# Fitting a minibinder to diadenosine tetraphosphate hydrolase

The binder covers a surface of diadenosine tetraphosphate hydrolase made mostly of loops, with a short stretch of helix among them. It is a 73-residue helical minibinder that meets this surface with its first, third and fourth helices. All structures and binding outcomes here are computed predictions, with no measured affinities behind them.

Target sequence: MDGDRSHRRAPSSRGSGAGVRAVSSDPTIFDAILAGDIPCHRVYEDEHVLAFLDIAPLSHGHVLVIPKERAAQMDDLSDEAAAALGRVLPRLCRAVMSATGCEAYNLLQNNGAEAHQAVFHVHIHIIPKFADGSGLGLKWNSRELTSPEELASAIQAAC

Starting binder: MSDLEFLKLVYRLIVEGDDEYKELFKELFERLKEKYKDDEEFNEAIEFASKTGGNTAIYYAQIFRFLSKIKSQ

The two are predicted to dock like this:
Amino acid sequence: MDGDRSHRRAPSSRGSGAGVRAVSSDPTIFDAILAGDIPCHRVYEDEHVLAFLDIAPLSHGHVLVIPKERAAQMDDLSDEAAAALGRVLPRLCRAVMSATGCEAYNLLQNNGAEAHQAVFHVHIHIIPKFADGSGLGLKWNSRELTSPEELASAIQAAC
Amino acid sequence: MSDLEFLKLVYRLIVEGDDEYKELFKELFERLKEKYKDDEEFNEAIEFASKTGGNTAIYYAQIFRFLSKIKSQ
Repeated sequence: MDGDRSHRRAPSSRGSGAGVRAVSSDPTIFDAILAGDIPCHRVYEDEHVLAFLDIAPLSHGHVLVIPKERAAQMDDLSDEAAAALGRVLPRLCRAVMSATGCEAYNLLQNNGAEAHQAVFHVHIHIIPKFADGSGLGLKWNSRELTSPEELASAIQAAC
Repeated sequence: MSDLEFLKLVYRLIVEGDDEYKELFKELFERLKEKYKDDEEFNEAIEFASKTGGNTAIYYAQIFRFLSKIKSQ
């Protein structure tokens, strides 16, 4: 079900991504799932977190893990909700490995349409990888590291 | 039944594994394309879904978002 795959950008004009730009107040399919308005194949739930099967899986065992707190992107999510996600992810990964037999998987969380986010509610994919090639197709196009001291300092200062 | 309610029905069929969803979603999608053919936001949503992998779940998510926004207005 997840709309991962794709395209986008911050509150700004434009471009072709304007109509899909993240706005935290817009309803999403995950709001309907959380409200009970539409069903899901739930695999885990607690006070802060819901996890369920992706309806268009990249591989057998593809799970979505979402905070119940509505935030379009990780940088809008509260520390409490982020911690709640982090606490359950290792257990969910082990459950997926046990149920599917996978020995490799990706955790993926996309923020923004230009980074292929299609549902604007934070969700973490657990995507098993199998020998038949199913799972996340990943191409790693590295670039040269430039201005590392200045960049590192700027990031530190913004924390 | 509103378009959003029909979309929710389609989603329920997907989750239940009922292959009837394929024909129902196709019917709804064709109707929405004609109804909103001149709507810039709808056309941008469909173009995004097409470029982002083009599967039914991506189209569903974009259409859900579009229909939910116009219903709230």

At the outset, binder helix 1 lies along the target's I38 to H41 and also reaches I29 and I55. Helix 3 meets the target loop holding A113 and A118, and helix 4 spans that loop, I55 and the stretch from D26 to A32. Every edit is made in the binder, and each variant is compared with the parent, meaning the best design so far.

## 1. What do E44Q and K69Y do?

Predicted affinity stays about the same, and the parent is kept. Binder position 44, in helix 3, has no lasting contact as either residue. In helix 4, K69 rests against the target's D26, whereas tyrosine lies on P27 and T28 and hydrogen-bonds to the T28 backbone. The binder also shifts, separating its R65 from target F120 and its S68 from target P27. Gains and losses may cancel.

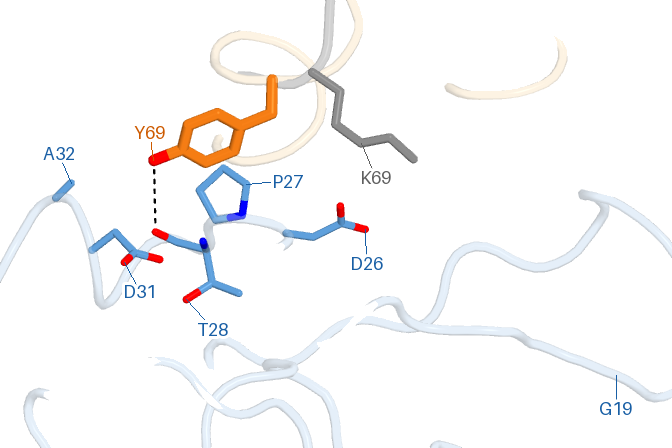
K69Y near target D26, P27 and T28, with the old side chain gray, the new one orange and target residues blue. In every panel, a dashed line is a polar contact in that particular model; the text follows the consensus of the predictions, so the two can differ.

## 2. How does the binder fare with F48Y and I58L?

The pair is predicted to be harmless but brings no gain, so the parent stays. Tyrosine at binder position 48 keeps phenylalanine's contacts with target A113 and A118, and its hydroxyl allows hydrogen bonds to the backbone of A113 and Q117. In helix 4, leucine only grazes A118, which isoleucine sits firmly against. The looser fit may offset the new bonds.

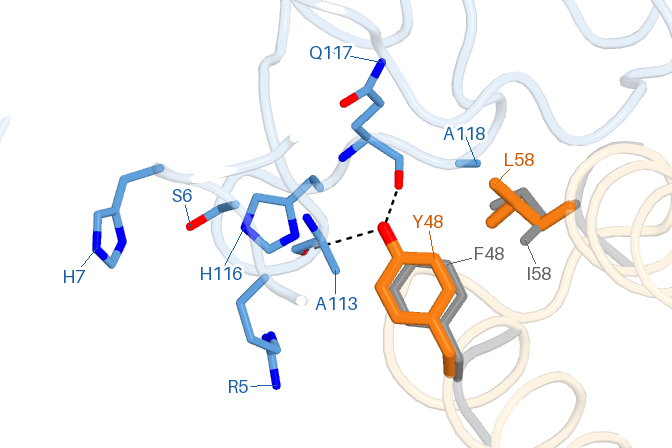
F48Y and I58L beside target A113, Q117 and A118.

## 3. What happens with Y11V?

The edit is expected to leave affinity essentially unchanged and is not kept. In helix 1, Y11 reaches the target's I29, I38 and I55, while the shorter valine reaches only I38. The binder's Y60 also loses I29. Although a large ring suits this hydrophobic cluster, it appears dispensable here.

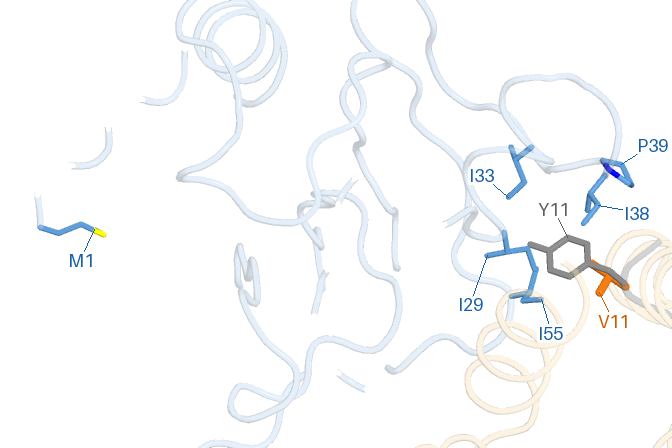
Y11V among target I29, I38 and I55.

## 4. What comes of Q62N with F64I?

The modelled interface deteriorates sharply, and the parent stands. In its helix 4, Q62 hydrogen-bonds to the backbone of target A118, and F64 covers target T28, I29 and A32. The variant cannot be placed reliably on the target. Asparagine may be too short for the bond, or isoleucine a poor substitute for a flat ring, but the two effects cannot be separated.

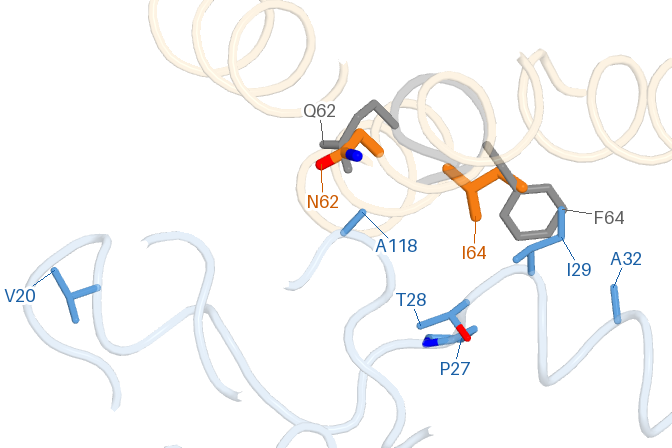
Q62N and F64I with target T28, I29, A32 and A118.

## 5. What is the effect of F48L?

Predicted affinity holds level, and the parent remains. Phenylalanine leans on target A113 and A118; leucine keeps A113 and trades A118 for F120. This helix 3 position evidently does not require a ring, perhaps because leucine offers comparable hydrophobic contact.

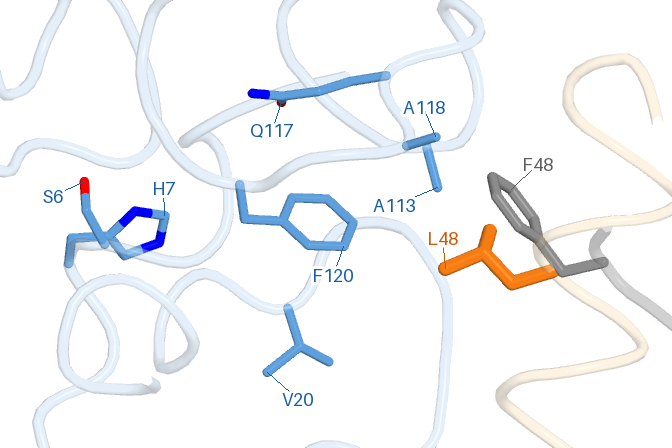
F48L near target A113, A118 and F120.

## 6. Does T52N make a difference?

No real change in binding is predicted, so the edit is left behind. T52, in helix 3, has no persistent partner, while asparagine hydrogen-bonds to target H116. The binder's F48 also gains target Q117, and its N55 gains target A56. These additions may count for little because an exposed hydrogen bond largely replaces one to water.

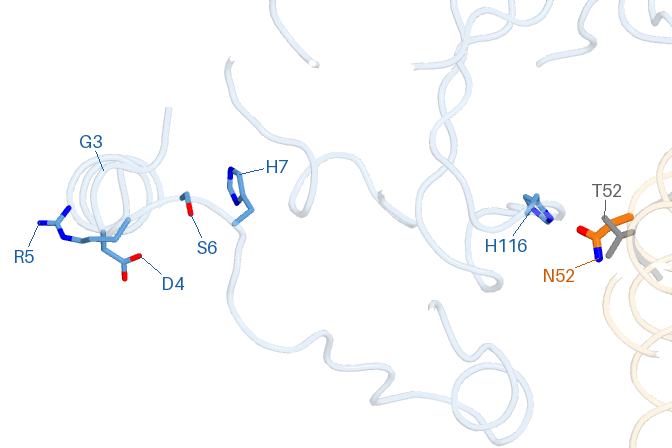
T52N beside target H116.

## 7. How do T52S and R65Q compare with the parent?

Affinity is expected to be much the same, and neither edit is adopted. Binder position 52 makes no stable contact with either side chain. In helix 4, R65 forms a salt bridge with target D26 and lies against F120. Neutral glutamine merely brushes D26, P27 and F120, and the binder shifts. The bridge therefore seems optional in this setting.

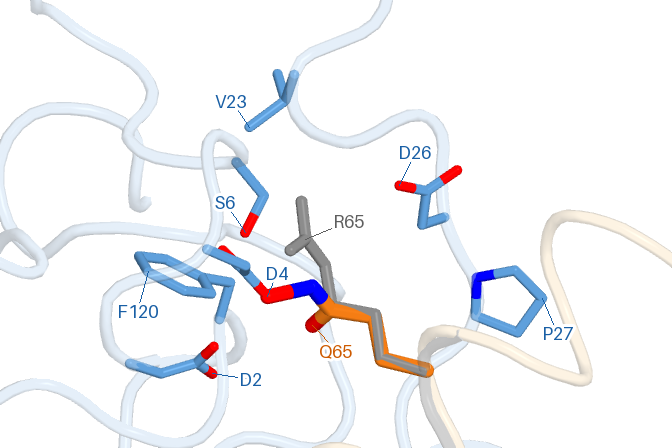
R65Q near target D26, P27 and F120.

## 8. What follows from F48M and R65Y?

Together they are predicted to impair binding severely, and both are dropped. The parent's F48 contacts target A113 and A118, and its R65 contacts D26 and F120, but the variant has no dependable bound position. Since glutamine is tolerated at 65, lost charge alone is an unlikely explanation. A bulky tyrosine may fit badly, or flexible methionine may hold the loop less well.

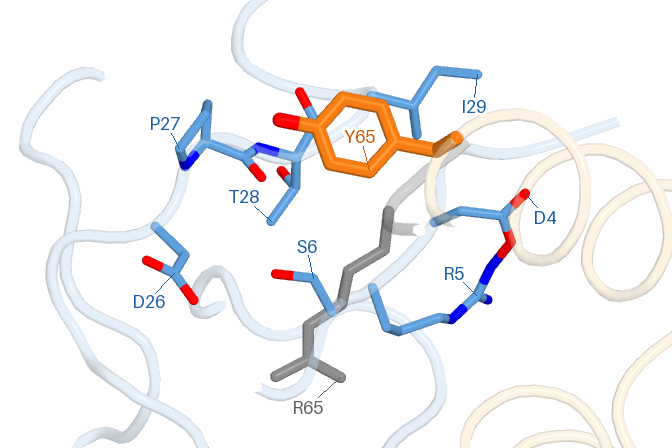
R65Y near target D26, P27 and T28.

## 9. Where do F48N and G53Q lead?

Predicted affinity decreases steeply, leaving the parent in place, and no trustworthy bound arrangement emerges. Asparagine puts a small polar group where the binder's F48 meets the nonpolar A113 and A118 of the target. G53 has no regular target contact, but it sits in a binder loop that may need glycine's backbone freedom. Either edit could be responsible.

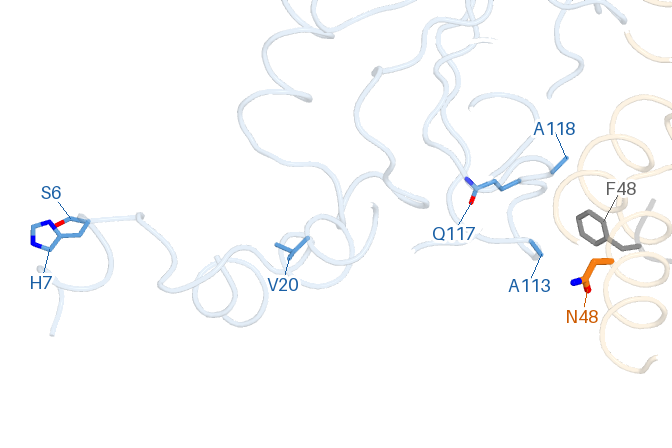
F48N near target A113, Q117 and A118.

## 10. What do D18N and S68A do?

This pair is predicted to improve binding, and the variant becomes the parent. Binder position 18, in a loop, has no steady partner before or after. In helix 4, alanine sits against target P27 just as serine does. Alanine favors helices and suits proline's nonpolar ring, which could explain the gain, although removing the charge at 18 may also contribute.

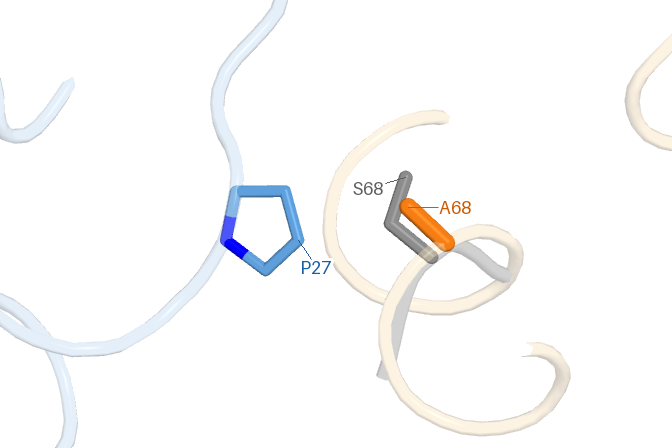
S68A against target P27.

## 11. What happens with I58M and A61V?

The edits are predicted to be harmless, though no better than the parent, and are set aside. In helix 4, methionine preserves isoleucine's contact with target A118. A61 only skims A118 and V119, while the larger valine presses against V119 and the target's M1. Meanwhile, binder T52 loses the contact it has with target H116 in this parent, and binder R65 loses its bridge to D26, possibly cancelling any benefit.

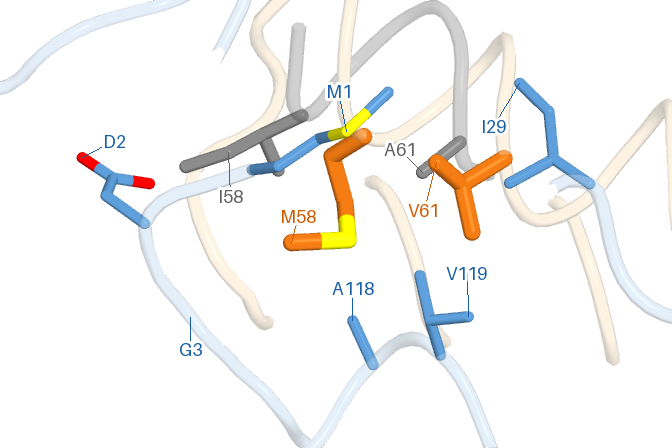
I58M and A61V with target M1, A118 and V119.

## 12. Does I63L change anything?

The modelled interface is about as good as before, so the parent is retained. Neither isoleucine nor leucine at this helix 4 position keeps contact with the target, and exchanging such similar side chains probably disturbs little.

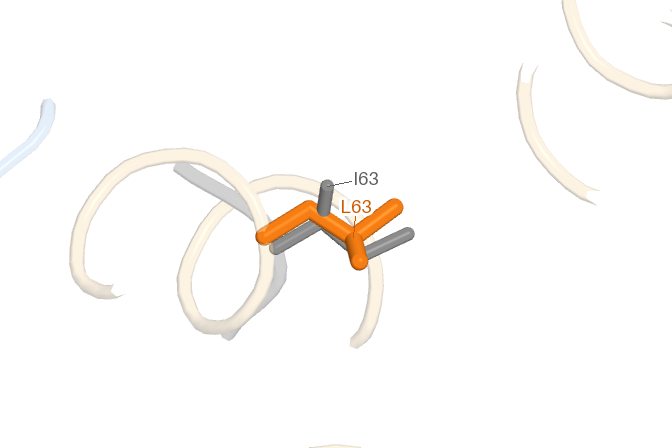
I63L, with no target residue close enough to be drawn.

## 13. How does the binder fare with R12H and F64H?

They are expected to reduce affinity greatly, and the parent stays. Its R12, in helix 1, rests on target P39, and its F64 covers T28, I29 and A32. With both histidines, the binder finds no convincing placement. A smaller, more polar ring may suit the patch under 64 poorly, but the loss of arginine's long side chain could matter too.

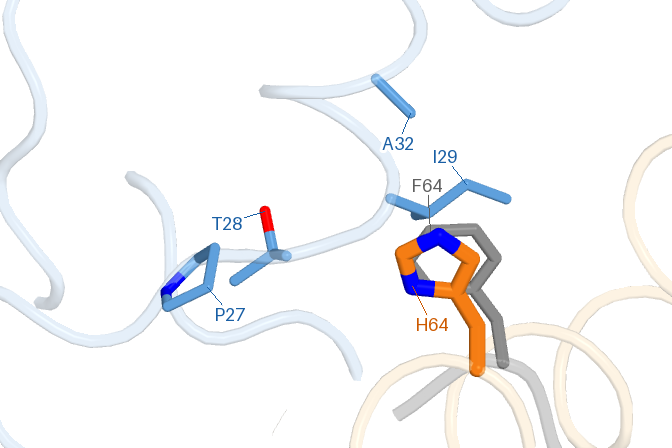
F64H near target P27, T28, I29 and A32.

## 14. What comes of A57P with Q62R?

Predicted affinity decreases, and the variant is discarded. Proline keeps alanine's contact with target I55 and adds A56. Arginine keeps glutamine's hydrogen bond to the A118 backbone, adds one to the Q117 backbone and touches F120. The binder's T52, however, loses target H116. Proline lacks a backbone NH and may strain helix 4, or arginine may fit awkwardly; the added contacts do not explain the decline.

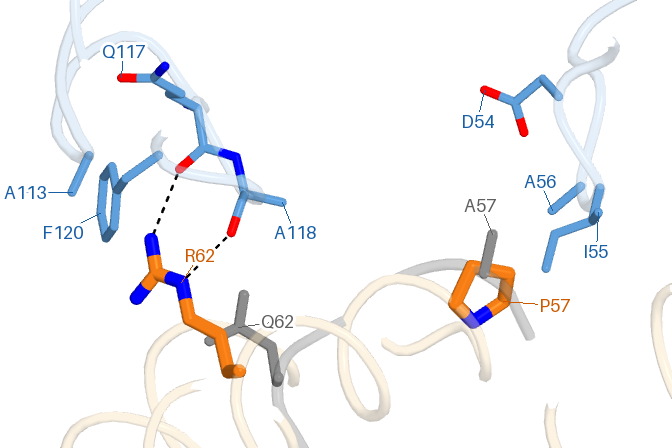
A57P and Q62R with target I55, A56, Q117, A118 and F120.

## 15. What is the effect of F64M and R65Q?

The combination is predicted to be very harmful and is not carried forward. Of the target's T28, I29 and A32, all covered by F64, methionine retains only I29. Glutamine gives up R65's salt bridge to D26 and has just glancing contact with P27, T28 and F120. Because R65Q is tolerated in variant 7, the lost ring is the likelier cause, though that comparison involves a different parent.

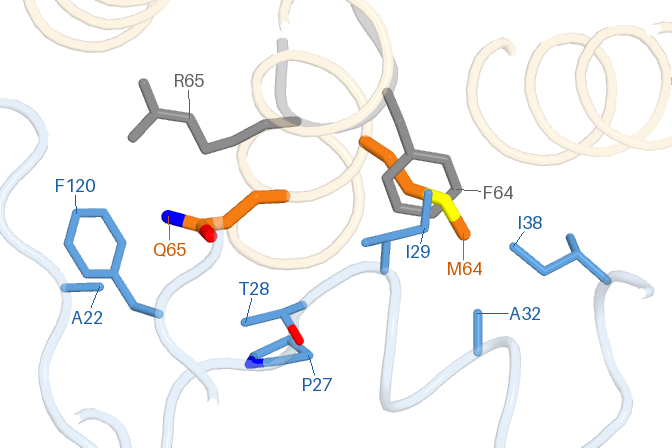
F64M and R65Q near target P27, T28, I29, A32 and F120.

## 16. What happens with Y60I?

Predicted affinity increases, making this variant the new parent. By this stage the binder's Y60, in helix 4, only grazes target I29, and isoleucine does the same. The gain belongs to this single edit, but the contacts do not account for it. A more compact hydrophobic side chain may simply settle better at this spot.

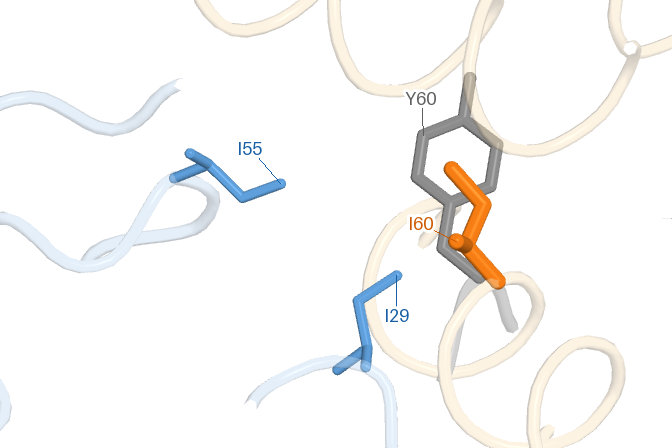
Y60I near target I29 and I55.

## 17. Where do A45G and F64Y lead?

The modelled interface improves, and both edits pass into the parent. Binder position 45, in helix 3, has no lasting target contact either way. Tyrosine at 64 covers target P27, T28, I29 and A32, as phenylalanine does in the preceding parent, and the binder's K69 gains a salt bridge to D26. Keeping the broad ring plausibly preserves the fit, but neither edit can be credited alone.

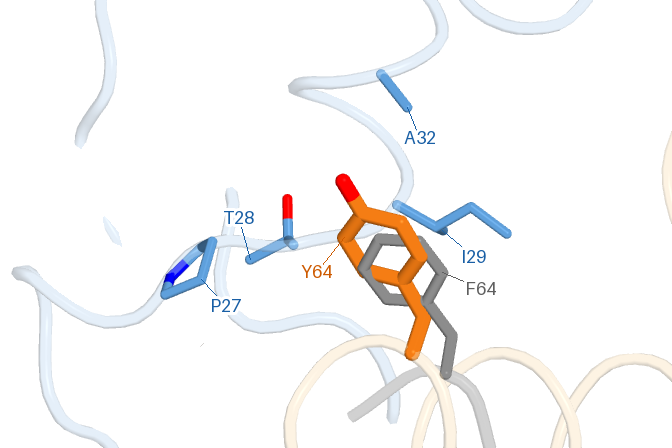
F64Y over target P27, T28, I29 and A32.

## 18. What do E20K and T56V do?

They are expected to have little effect on affinity, and the parent is unchanged. Neither binder position 20, in helix 2, nor 56, in helix 4, engages the target steadily before or after, which may explain why even a charge reversal is tolerated. Elsewhere, binder N55 gains target A56 and binder I58 gains target A118, without evident benefit.

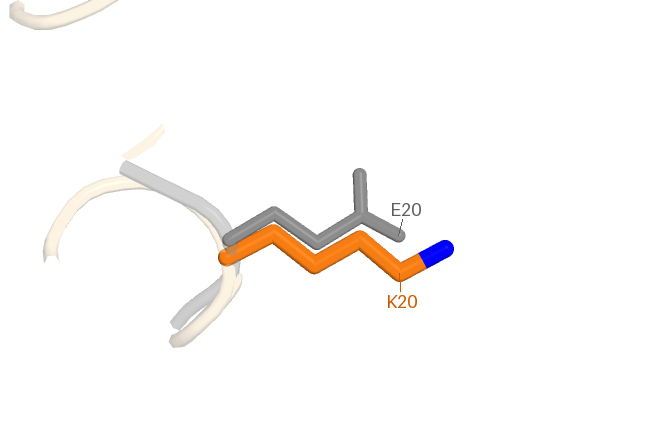
E20K, with no target residue close enough to be drawn.

## 19. How do Y11F and V15F compare with the parent?

These helix 1 edits are predicted to impair binding heavily, and the parent is kept. F11 retains tyrosine's contacts with target I29, I38 and I55 and adds P39. F15, like valine, meets P39, C40 and H41 and keeps the backbone hydrogen bond to H41. The binder's R65 loses its bridge to D26, but earlier variants tolerate that, so the contacts leave the drop unexplained. Since Y11V is harmless in the predictions, crowding by the larger residue at 15 is a reasonable but unproven suspect.

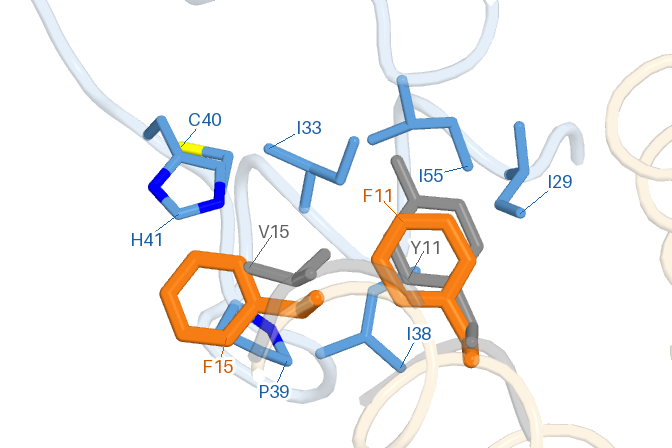
Y11F and V15F with target I29, I38, P39, C40, H41 and I55.

## The final design

The best design overall is variant 17, which carries D18N, A45G, Y60I, F64Y and S68A. Its predicted binding is far better than that of the starting design, and its interface is modelled with confidence.

Final binder: MSDLEFLKLVYRLIVEGNDEYKELFKELFERLKEKYKDDEEFNEGIEFASKTGGNTAIYIAQIYRFLAKIKSQ

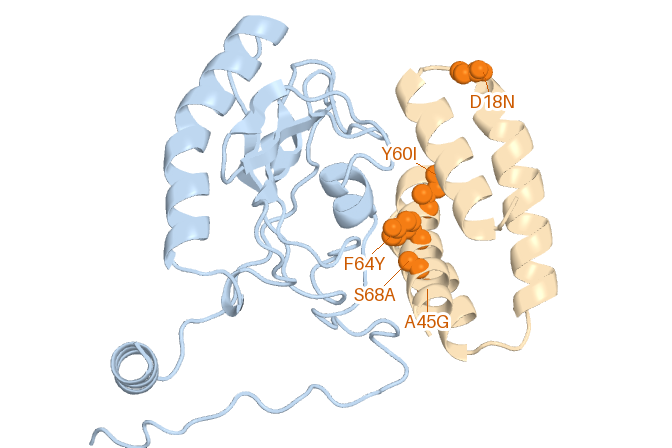
The whole final complex, with the target pale blue, the binder pale orange and side chains that differ from the start as orange spheres.

## What does this target want from a binder?

The predictions favor a broad aromatic ring at binder position 64, covering target P27, T28, I29 and A32. Phenylalanine and tyrosine both serve, while every variant with isoleucine, histidine or methionine there fares far worse, though each carries a second edit. Nearby, they favor isoleucine over tyrosine at 60 and, less certainly, alanine at 68. The binder's R65 and K69 complement target D26, although neither charge appears essential, and the binder's acidic E41 remains close to that same negative charge.

Along helix 1, the favored design places K8 against target D37 and I38, R12 against P39, and hydrophobic Y11 and I14 against the target's isoleucines. A compact V15 sits by P39 to H41, with its backbone bonded to H41. At the target loop from A113 to F120, phenylalanine, tyrosine or leucine suits binder position 48, and Q62 supplies a hydrogen bond to the A118 backbone.

On the evidence of paired edits, the predictions argue for caution with proline at 57, a bulky ring at 15 or 65, histidine at 12, asparagine or methionine at 48, and replacements for G53 or Q62. Extra contacts alone do not reliably raise predicted affinity; the better designs preserve the main hydrophobic fit and make modest changes around it.